Interviewer: The target is a bacterial HIT family protein.

Target sequence: MSDDVFCRIISGELPCRKIYEDEHTLVFLDAADDVDGHTLVIPKKHVKNILDCDKETLAHVIETVQKVAKHYVDDCGWGGVDVMNANEPCAGQTVFHLHFHLVPRKADDGLPSFPKYTGTKLSKDELWQSLKMV

Starting minibinder sequence: GWYDLDYVAEKFKESKAEYYRELFEEIRELLPGFDDEEFVYNIESEAYYLLFFAAQAIASGADDDELEAYRKSLRKLIEELKDELKEERQ

The predicted pose of the binder on its target:
Amino acid sequence: MSDDVFCRIISGELPCRKIYEDEHTLVFLDAADDVDGHTLVIPKKHVKNILDCDKETLAHVIETVQKVAKHYVDDCGWGGVDVMNANEPCAGQTVFHLHFHLVPRKADDGLPSFPKYTGTKLSKDELWQSLKMV
Amino acid sequence: GWYDLDYVAEKFKESKAEYYRELFEEIRELLPGFDDEEFVYNIESEAYYLLFFAAQAIASGADDDELEAYRKSLRKLIEELKDELKEERQ
């Protein structure tokens, strides 16, 4: 289905707390109450994630991510911003409409920045050989 | 995003929003009619988005216009699923 819940937010069928909008992108507060200022940046064009996104749409989204992150730091008094994006269900993607999460940060806010991983199963050389593009 | 069916079902057990629970169960009853796992996962995730935020809106005292928007969107999803099942069976 190409009419997902974010498409319905873009059209105004569903409510949102809008932060910014231009011709190509929409920015709104995530409805979850998990952390102060949890923000979503989405393209208005329906693309699933970065794996099927055209270059122009991706550029618009990343430019808006930068603009909003700068606004939070420069104008709103935050000290930094986490930027996150999950692609495919195994990485945690739930809504199949490209979205970036911004979480504004302050010094000593007590929030984790990176997940804790359990280490590698393959050697660095094995991973390098399998992943390199050159 | 956490759009786990068990998580949302638990939230609605603590919620007194029986109408949203009925809409959720209707979606769950329709999903076995589809054999595309990614489609089913996507629909479950969208239903959870709507149900999760409807539950939070109820708990925070949102006005009826906001609640109606969530109800309307869930009903639209149900009708779209029913229409898709009719077309696939033909």

Designer: All structures and binding changes here come from a model's predictions for each variant, not from measurements.

Interviewer: In the binder, E38 on helix 3 forms a salt bridge with the target's K48, near E88 and against F96, while L77 on helix 4 grazes the target's M1. Does E38->Q + L77->I make binding less effective?

Designer: Yes, predicted binding falls, and the model cannot place the variant reliably. Glutamine gives up the charge that pairs with K48, but isoleucine's branching could also disturb helix 4. The starting design remains the parent.

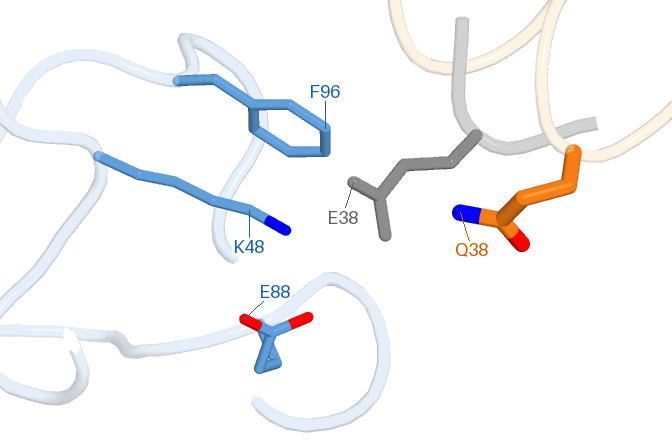
E38->Q, overlaid on the parent's pose near target K48, E88 and F96, with the old side chain gray, the new one orange and target residues blue. The close-ups each come from a single predicted structure, whose polar contacts are dashed; the text counts only contacts that most of the models share.

Interviewer: The binder's I43, on helix 3, rests against the target's M1. What happens with I43->A?

Designer: Predicted binding drops sharply, with no dependable pose. Alanine may leave too little hydrophobic surface for M1 in this parent, which we keep.

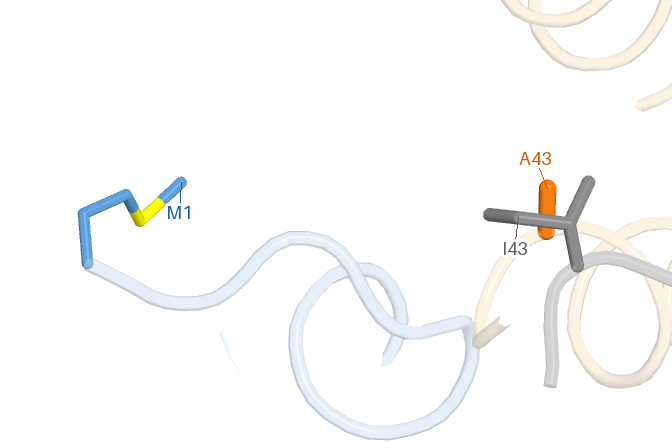
I43->A beside target M1.

Interviewer: S60, farther along helix 3, has no lasting target contact. Does S60->E leave binding unchanged?

Designer: No, predicted binding goes up. The longer, negative side chain forms a salt bridge with the target's R17, which probably outweighs the contacts lost at binder S45 and Y49. This becomes the parent.

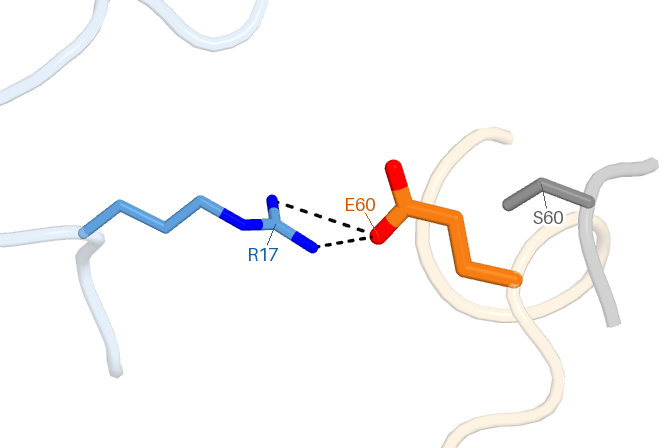
S60->E beside target R17.

Interviewer: The binder's Y41 lies against the target's P89 and T94 and hydrogen-bonds to the Q93 backbone, while E38 still pairs with K48. Is E38->D + Y41->A less effective?

Designer: Yes, far less in the prediction, and its placement is uncertain. Aspartate keeps the charge with shorter reach, and alanine removes both ring and hydroxyl. Either could matter, and neither is kept.

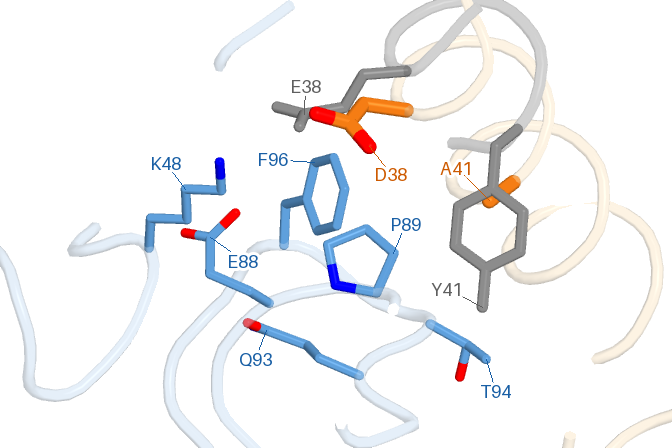
E38->D + Y41->A near target K48, E88, P89, Q93, T94 and F96.

Interviewer: The binder's F53 contacts the target's V5, I9 and A31. Its K76, on helix 4, pairs with the target's D3 but sits near the positive R8. What does F53->L + K76->D do?

Designer: Predicted binding increases, giving a new parent. L53 only brushes V5, L14 and A31, while D76 forms a salt bridge with R8, albeit near the negative E13. Turning repulsion into attraction is a plausible reason, though the two substitutions aren't separated.

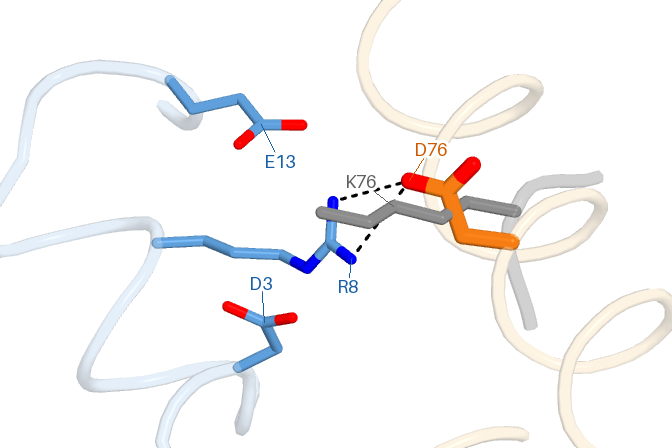
K76->D among target D3, R8 and E13.

Interviewer: On helix 4, K72 pairs with the target's E13 near R8, and S73 hydrogen-bonds to R8. Does K72->R + S73->W leave binding as it is?

Designer: No, modelled binding goes down, so the parent stays. R72 holds no lasting contact, and W73 lies against the target's V5, R8 and L14. The added bulk apparently doesn't repay the lost polar interactions.

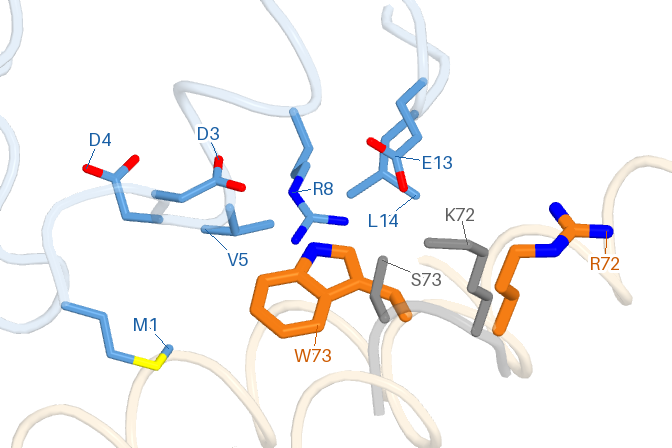
K72->R + S73->W near target V5, R8, E13 and L14.

Interviewer: Binder Y41 now spans the target's P89, Q93, T94 and F96, and its neighbor N42 also touches F96. Does Y41->A + N42->L weaken binding?

Designer: Yes, greatly in the model, which finds no trustworthy arrangement. Both variants containing A41 fare badly, pointing to the tyrosine, though each carries another substitution. The parent stands.

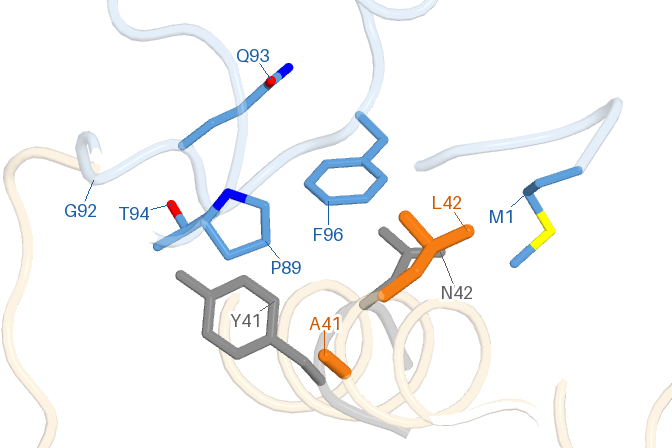
Y41->A + N42->L near target P89, Q93, T94 and F96.

Interviewer: What about S73->W alone, replacing the serine that hydrogen-bonds to the target's R8?

Designer: Predicted binding decreases, so it isn't kept. Tryptophan again meets V5, R8 and L14, but the hydrogen bond goes, as does the salt bridge from binder K72 to target E13. A small polar residue seems better suited here.

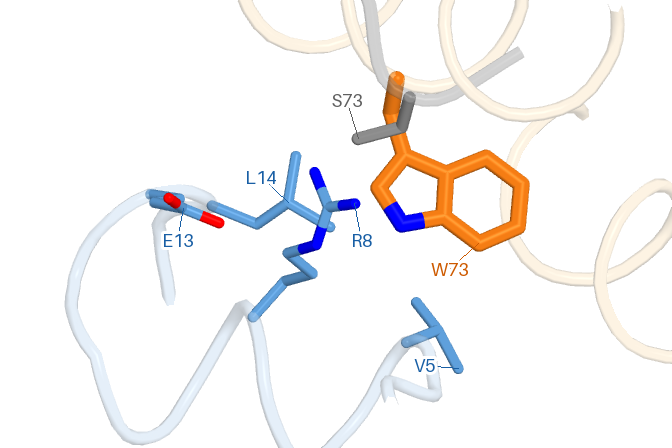
S73->W near target V5, R8, E13 and L14.

Interviewer: On helix 3, E46 hydrogen-bonds to the target's V5 backbone beside the negative D4, and F52 touches the target's A31 and A32. Is binding unchanged by E46->Y + F52->I?

Designer: No, it is predicted to fall. Y46 contacts R8 and L14 instead, and I52 keeps only A31. The binder shifts, losing its links from E38 to target K48 and from Y41 to the Q93 backbone, which may explain the decline. We keep the parent.

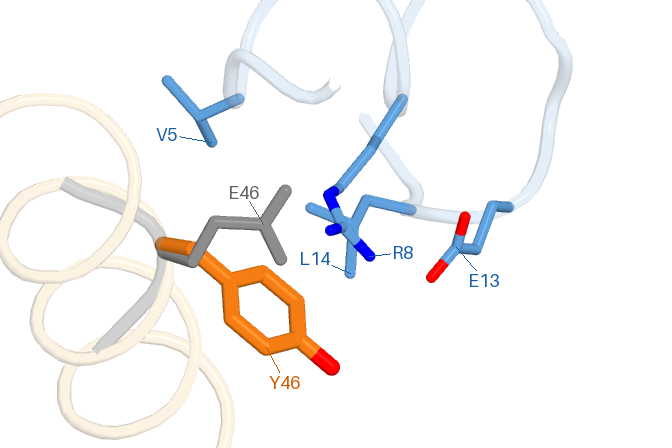
E46->Y near target V5, R8, E13 and L14, with the old binder overlaid on the new pose.

Interviewer: In this parent, binder I43 has no lasting target contact, and L53 grazes the target's V5, L14 and A31. Is I43->A + L53->M less effective?

Designer: No, it's predicted to be more effective, and becomes the parent. A43 makes no steady contact, M53 lightly meets the target's V5, I9, P15 and A31, and binder Y49 gains a hydrogen bond to the A31 backbone. Flexible methionine may fit this hydrophobic patch better. I43->A was costly earlier, but is perhaps tolerated now that the isoleucine no longer rests on M1.

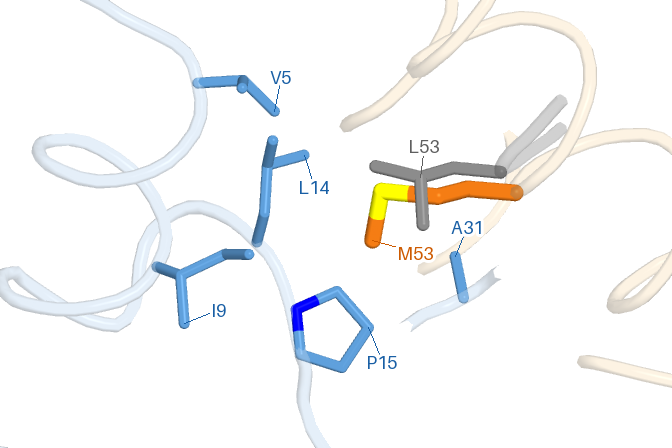
L53->M among target V5, I9, L14, P15 and A31.

Interviewer: Binder E46 still bonds to the target's V5 backbone next to D4. What happens with E46->N?

Designer: Computed binding increases. Asparagine keeps that hydrogen bond and contacts M1 and D4, while binder N42 gains a hydrogen bond to the target's F96 backbone. Removing the repulsion from D4 without losing the bond is the likely benefit. This is the new parent.

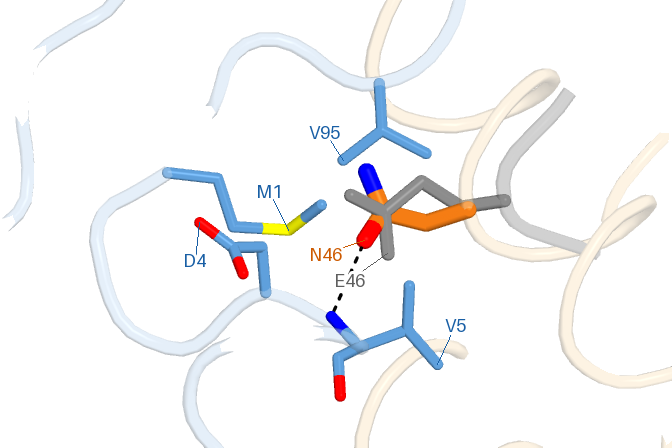
E46->N near target M1, D4, V5 and V95.

Interviewer: Binder Y41 covers the target's P89, Q93, T94 and F96, and N42 has that bond to F96. Does Y41->D + N42->E leave binding unchanged?

Designer: No, predicted binding plunges. D41 only grazes F96, and E42 hydrogen-bonds to the target's S2 but sits near the negative D4. The binder shifts and E38 loses its salt bridge. Lost ring contacts and new repulsion could both contribute, and the parent stays.

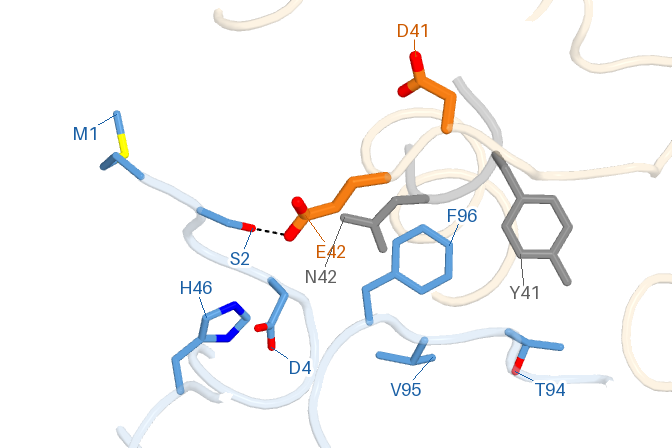
Y41->D + N42->E near target S2, D4, T94 and F96.

Interviewer: Binder N46 touches the target's M1 and D4 and bonds to the V5 backbone. A69, on helix 4, brushes the target's E13 and L14. Does N46->F + A69->R reduce binding?

Designer: Yes, steeply in the prediction, so neither is kept. F46 meets M1, R8 and L14, while R69 finds no steady partner. As with Y46, the backbone bond disappears and the binder shifts. An aromatic ring may not fit here, though neither variant isolates it.

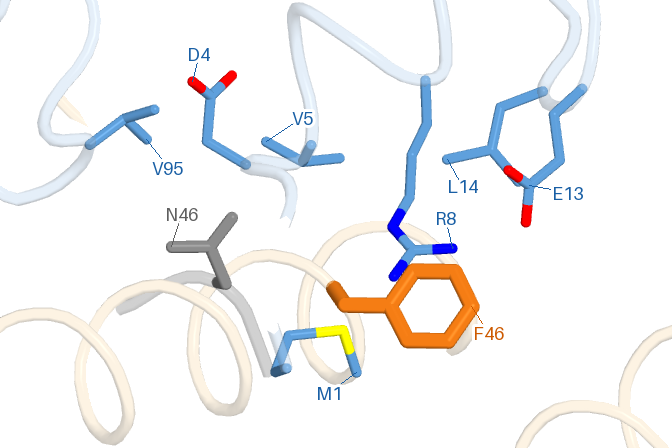
N46->F near target M1, D4, V5, R8 and L14.

Interviewer: What does Y41->D do by itself, replacing the ring that covers the target's P89, Q93, T94 and F96?

Designer: Predicted binding decreases greatly, and we keep the parent. Aspartate just grazes P89, and the hydrogen bond to the Q93 backbone is gone. This isolates position 41, where tyrosine's broad face and hydroxyl appear to anchor the binder.

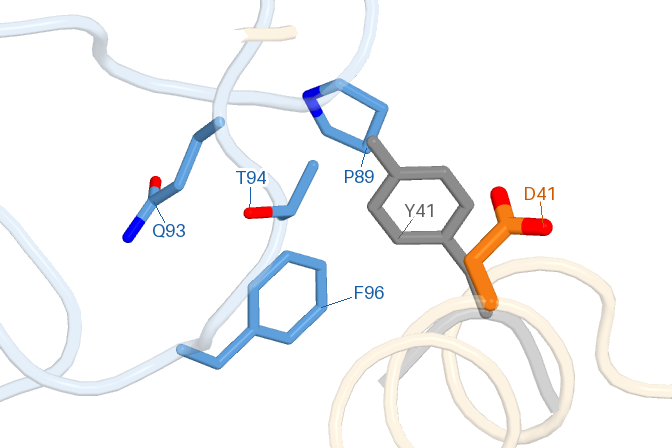
Y41->D near target P89, Q93, T94 and F96.

Interviewer: Q56, on helix 3, hydrogen-bonds to the target's D33 and the A31 backbone. Does Q56->N leave binding unchanged?

Designer: Yes, about the same in the model. The shorter amide keeps the A31 bond and loses the one to D33, suggesting that the latter adds little. The parent retains Q56.

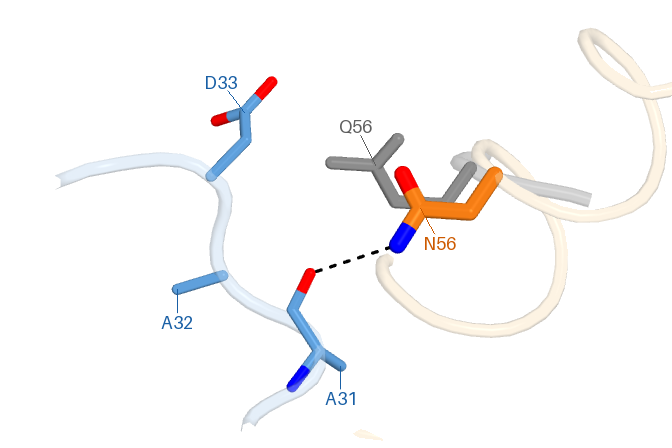
Q56->N near target A31, A32 and D33.

Interviewer: Binder N42 touches the target's F96 and hydrogen-bonds to its backbone. Is N42->H less effective?

Designer: Yes, predicted binding declines. Histidine contacts the target's M1 and F96 but loses the hydrogen bond, probably because its ring cannot match the amide's geometry. N42 stays.

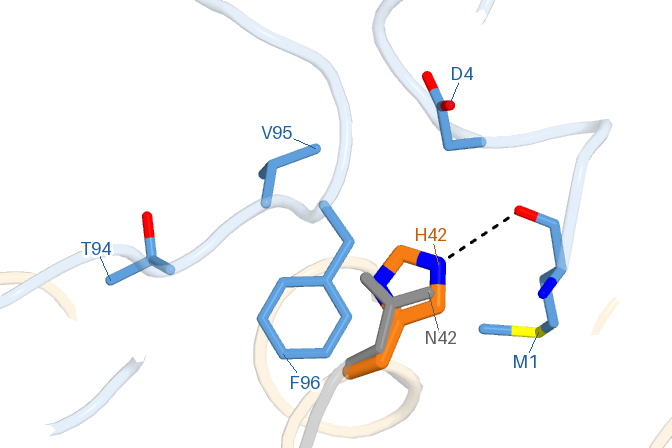
N42->H near target M1, D4 and F96.

Interviewer: Binder N46 bonds to the target's V5 backbone, and F52 rests on the target's A31. What happens with N46->V + F52->L?

Designer: Modelled binding drops a long way, so the parent stands. L52 still meets A31, but V46 only skims D4 and V5. Valine's side chain cannot hydrogen-bond, a likely cost, although the smaller residue at 52 may contribute.

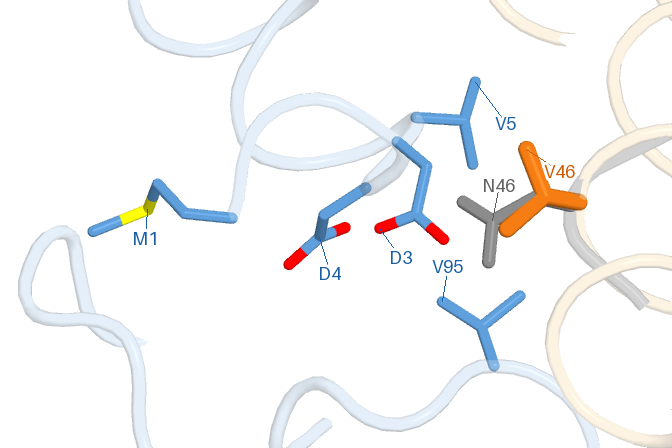
N46->V near target M1, D4 and V5.

Interviewer: The binder's L50, on helix 3, lies against the target's V5, and L77 against its M1. Is binding unchanged by L50->R + L77->G?

Designer: No, predicted binding falls heavily, and the pose becomes uncertain. Arginine brings charge to a hydrophobic contact, while glycine removes a side chain and tends to destabilize helices. Either might be responsible, and neither carries forward.

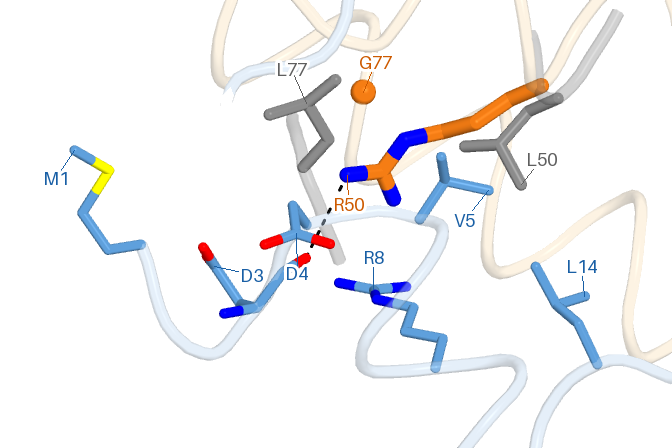
L50->R + L77->G near target M1, V5, R8 and L14.

Interviewer: Y70, on helix 4, sits against the target's L14 and P15. Does Y70->K make the binder less effective?

Designer: Yes, much less by prediction. Lysine makes no lasting contact, and the binder also loses contacts from M53 to target I9 and from E66 to target P15. This nonpolar stretch of loop seems to need a broad hydrophobic partner, so Y70 stays.

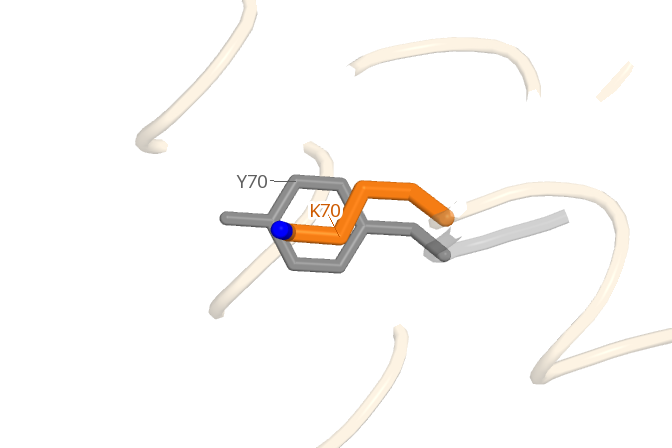
Y70->K, with the old binder overlaid on the new pose and no target residue near enough to draw.

Interviewer: Which design comes out best overall?

Designer: The parent carrying I43->A + E46->N + F53->M + S60->E + K76->D. It is predicted to bind far better than the start, and the model is confident in its interface.

Final sequence: GWYDLDYVAEKFKESKAEYYRELFEEIRELLPGFDDEEFVYNAESNAYYLLFMAAQAIAEGADDDELEAYRKSLRDLIEELKDELKEERQ

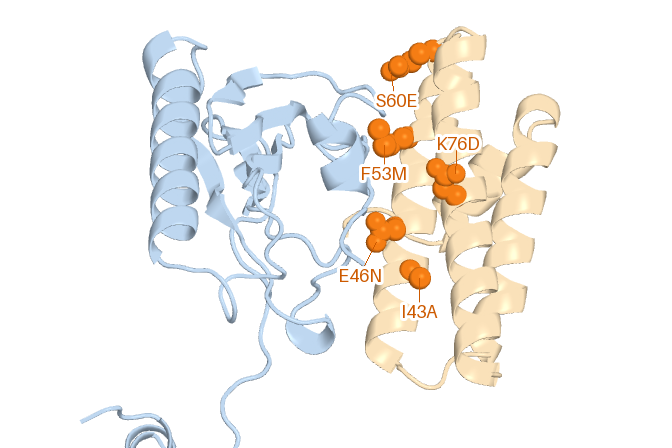
The final complex, with the target pale blue, the binder pale orange and side chains that differ from the start as orange spheres.

Interviewer: What does this target want from a binder?

Designer: The predictions favor two aromatic anchors, Y41 on the target's P89, Q93, T94 and F96, and Y70 on its L14 and P15. Small neutral amides at binder positions 42 and 46 suit the exposed backbone of target F96 and V5, and a small polar residue at 73 suits target R8.

They also favor an acid at binder position 60, facing target R17. With less certainty, because these changed only in pairs, they favor acids at 38 and 76 facing target K48 and R8, and hydrophobic side chains at 50, 53 and 77 against target V5, I9, L14 and M1.

They argue against swapping either anchor for a charged residue, placing negative charge beside target D4, or trading the hydrogen bonds at binder positions 42, 46 and 73 for bulk.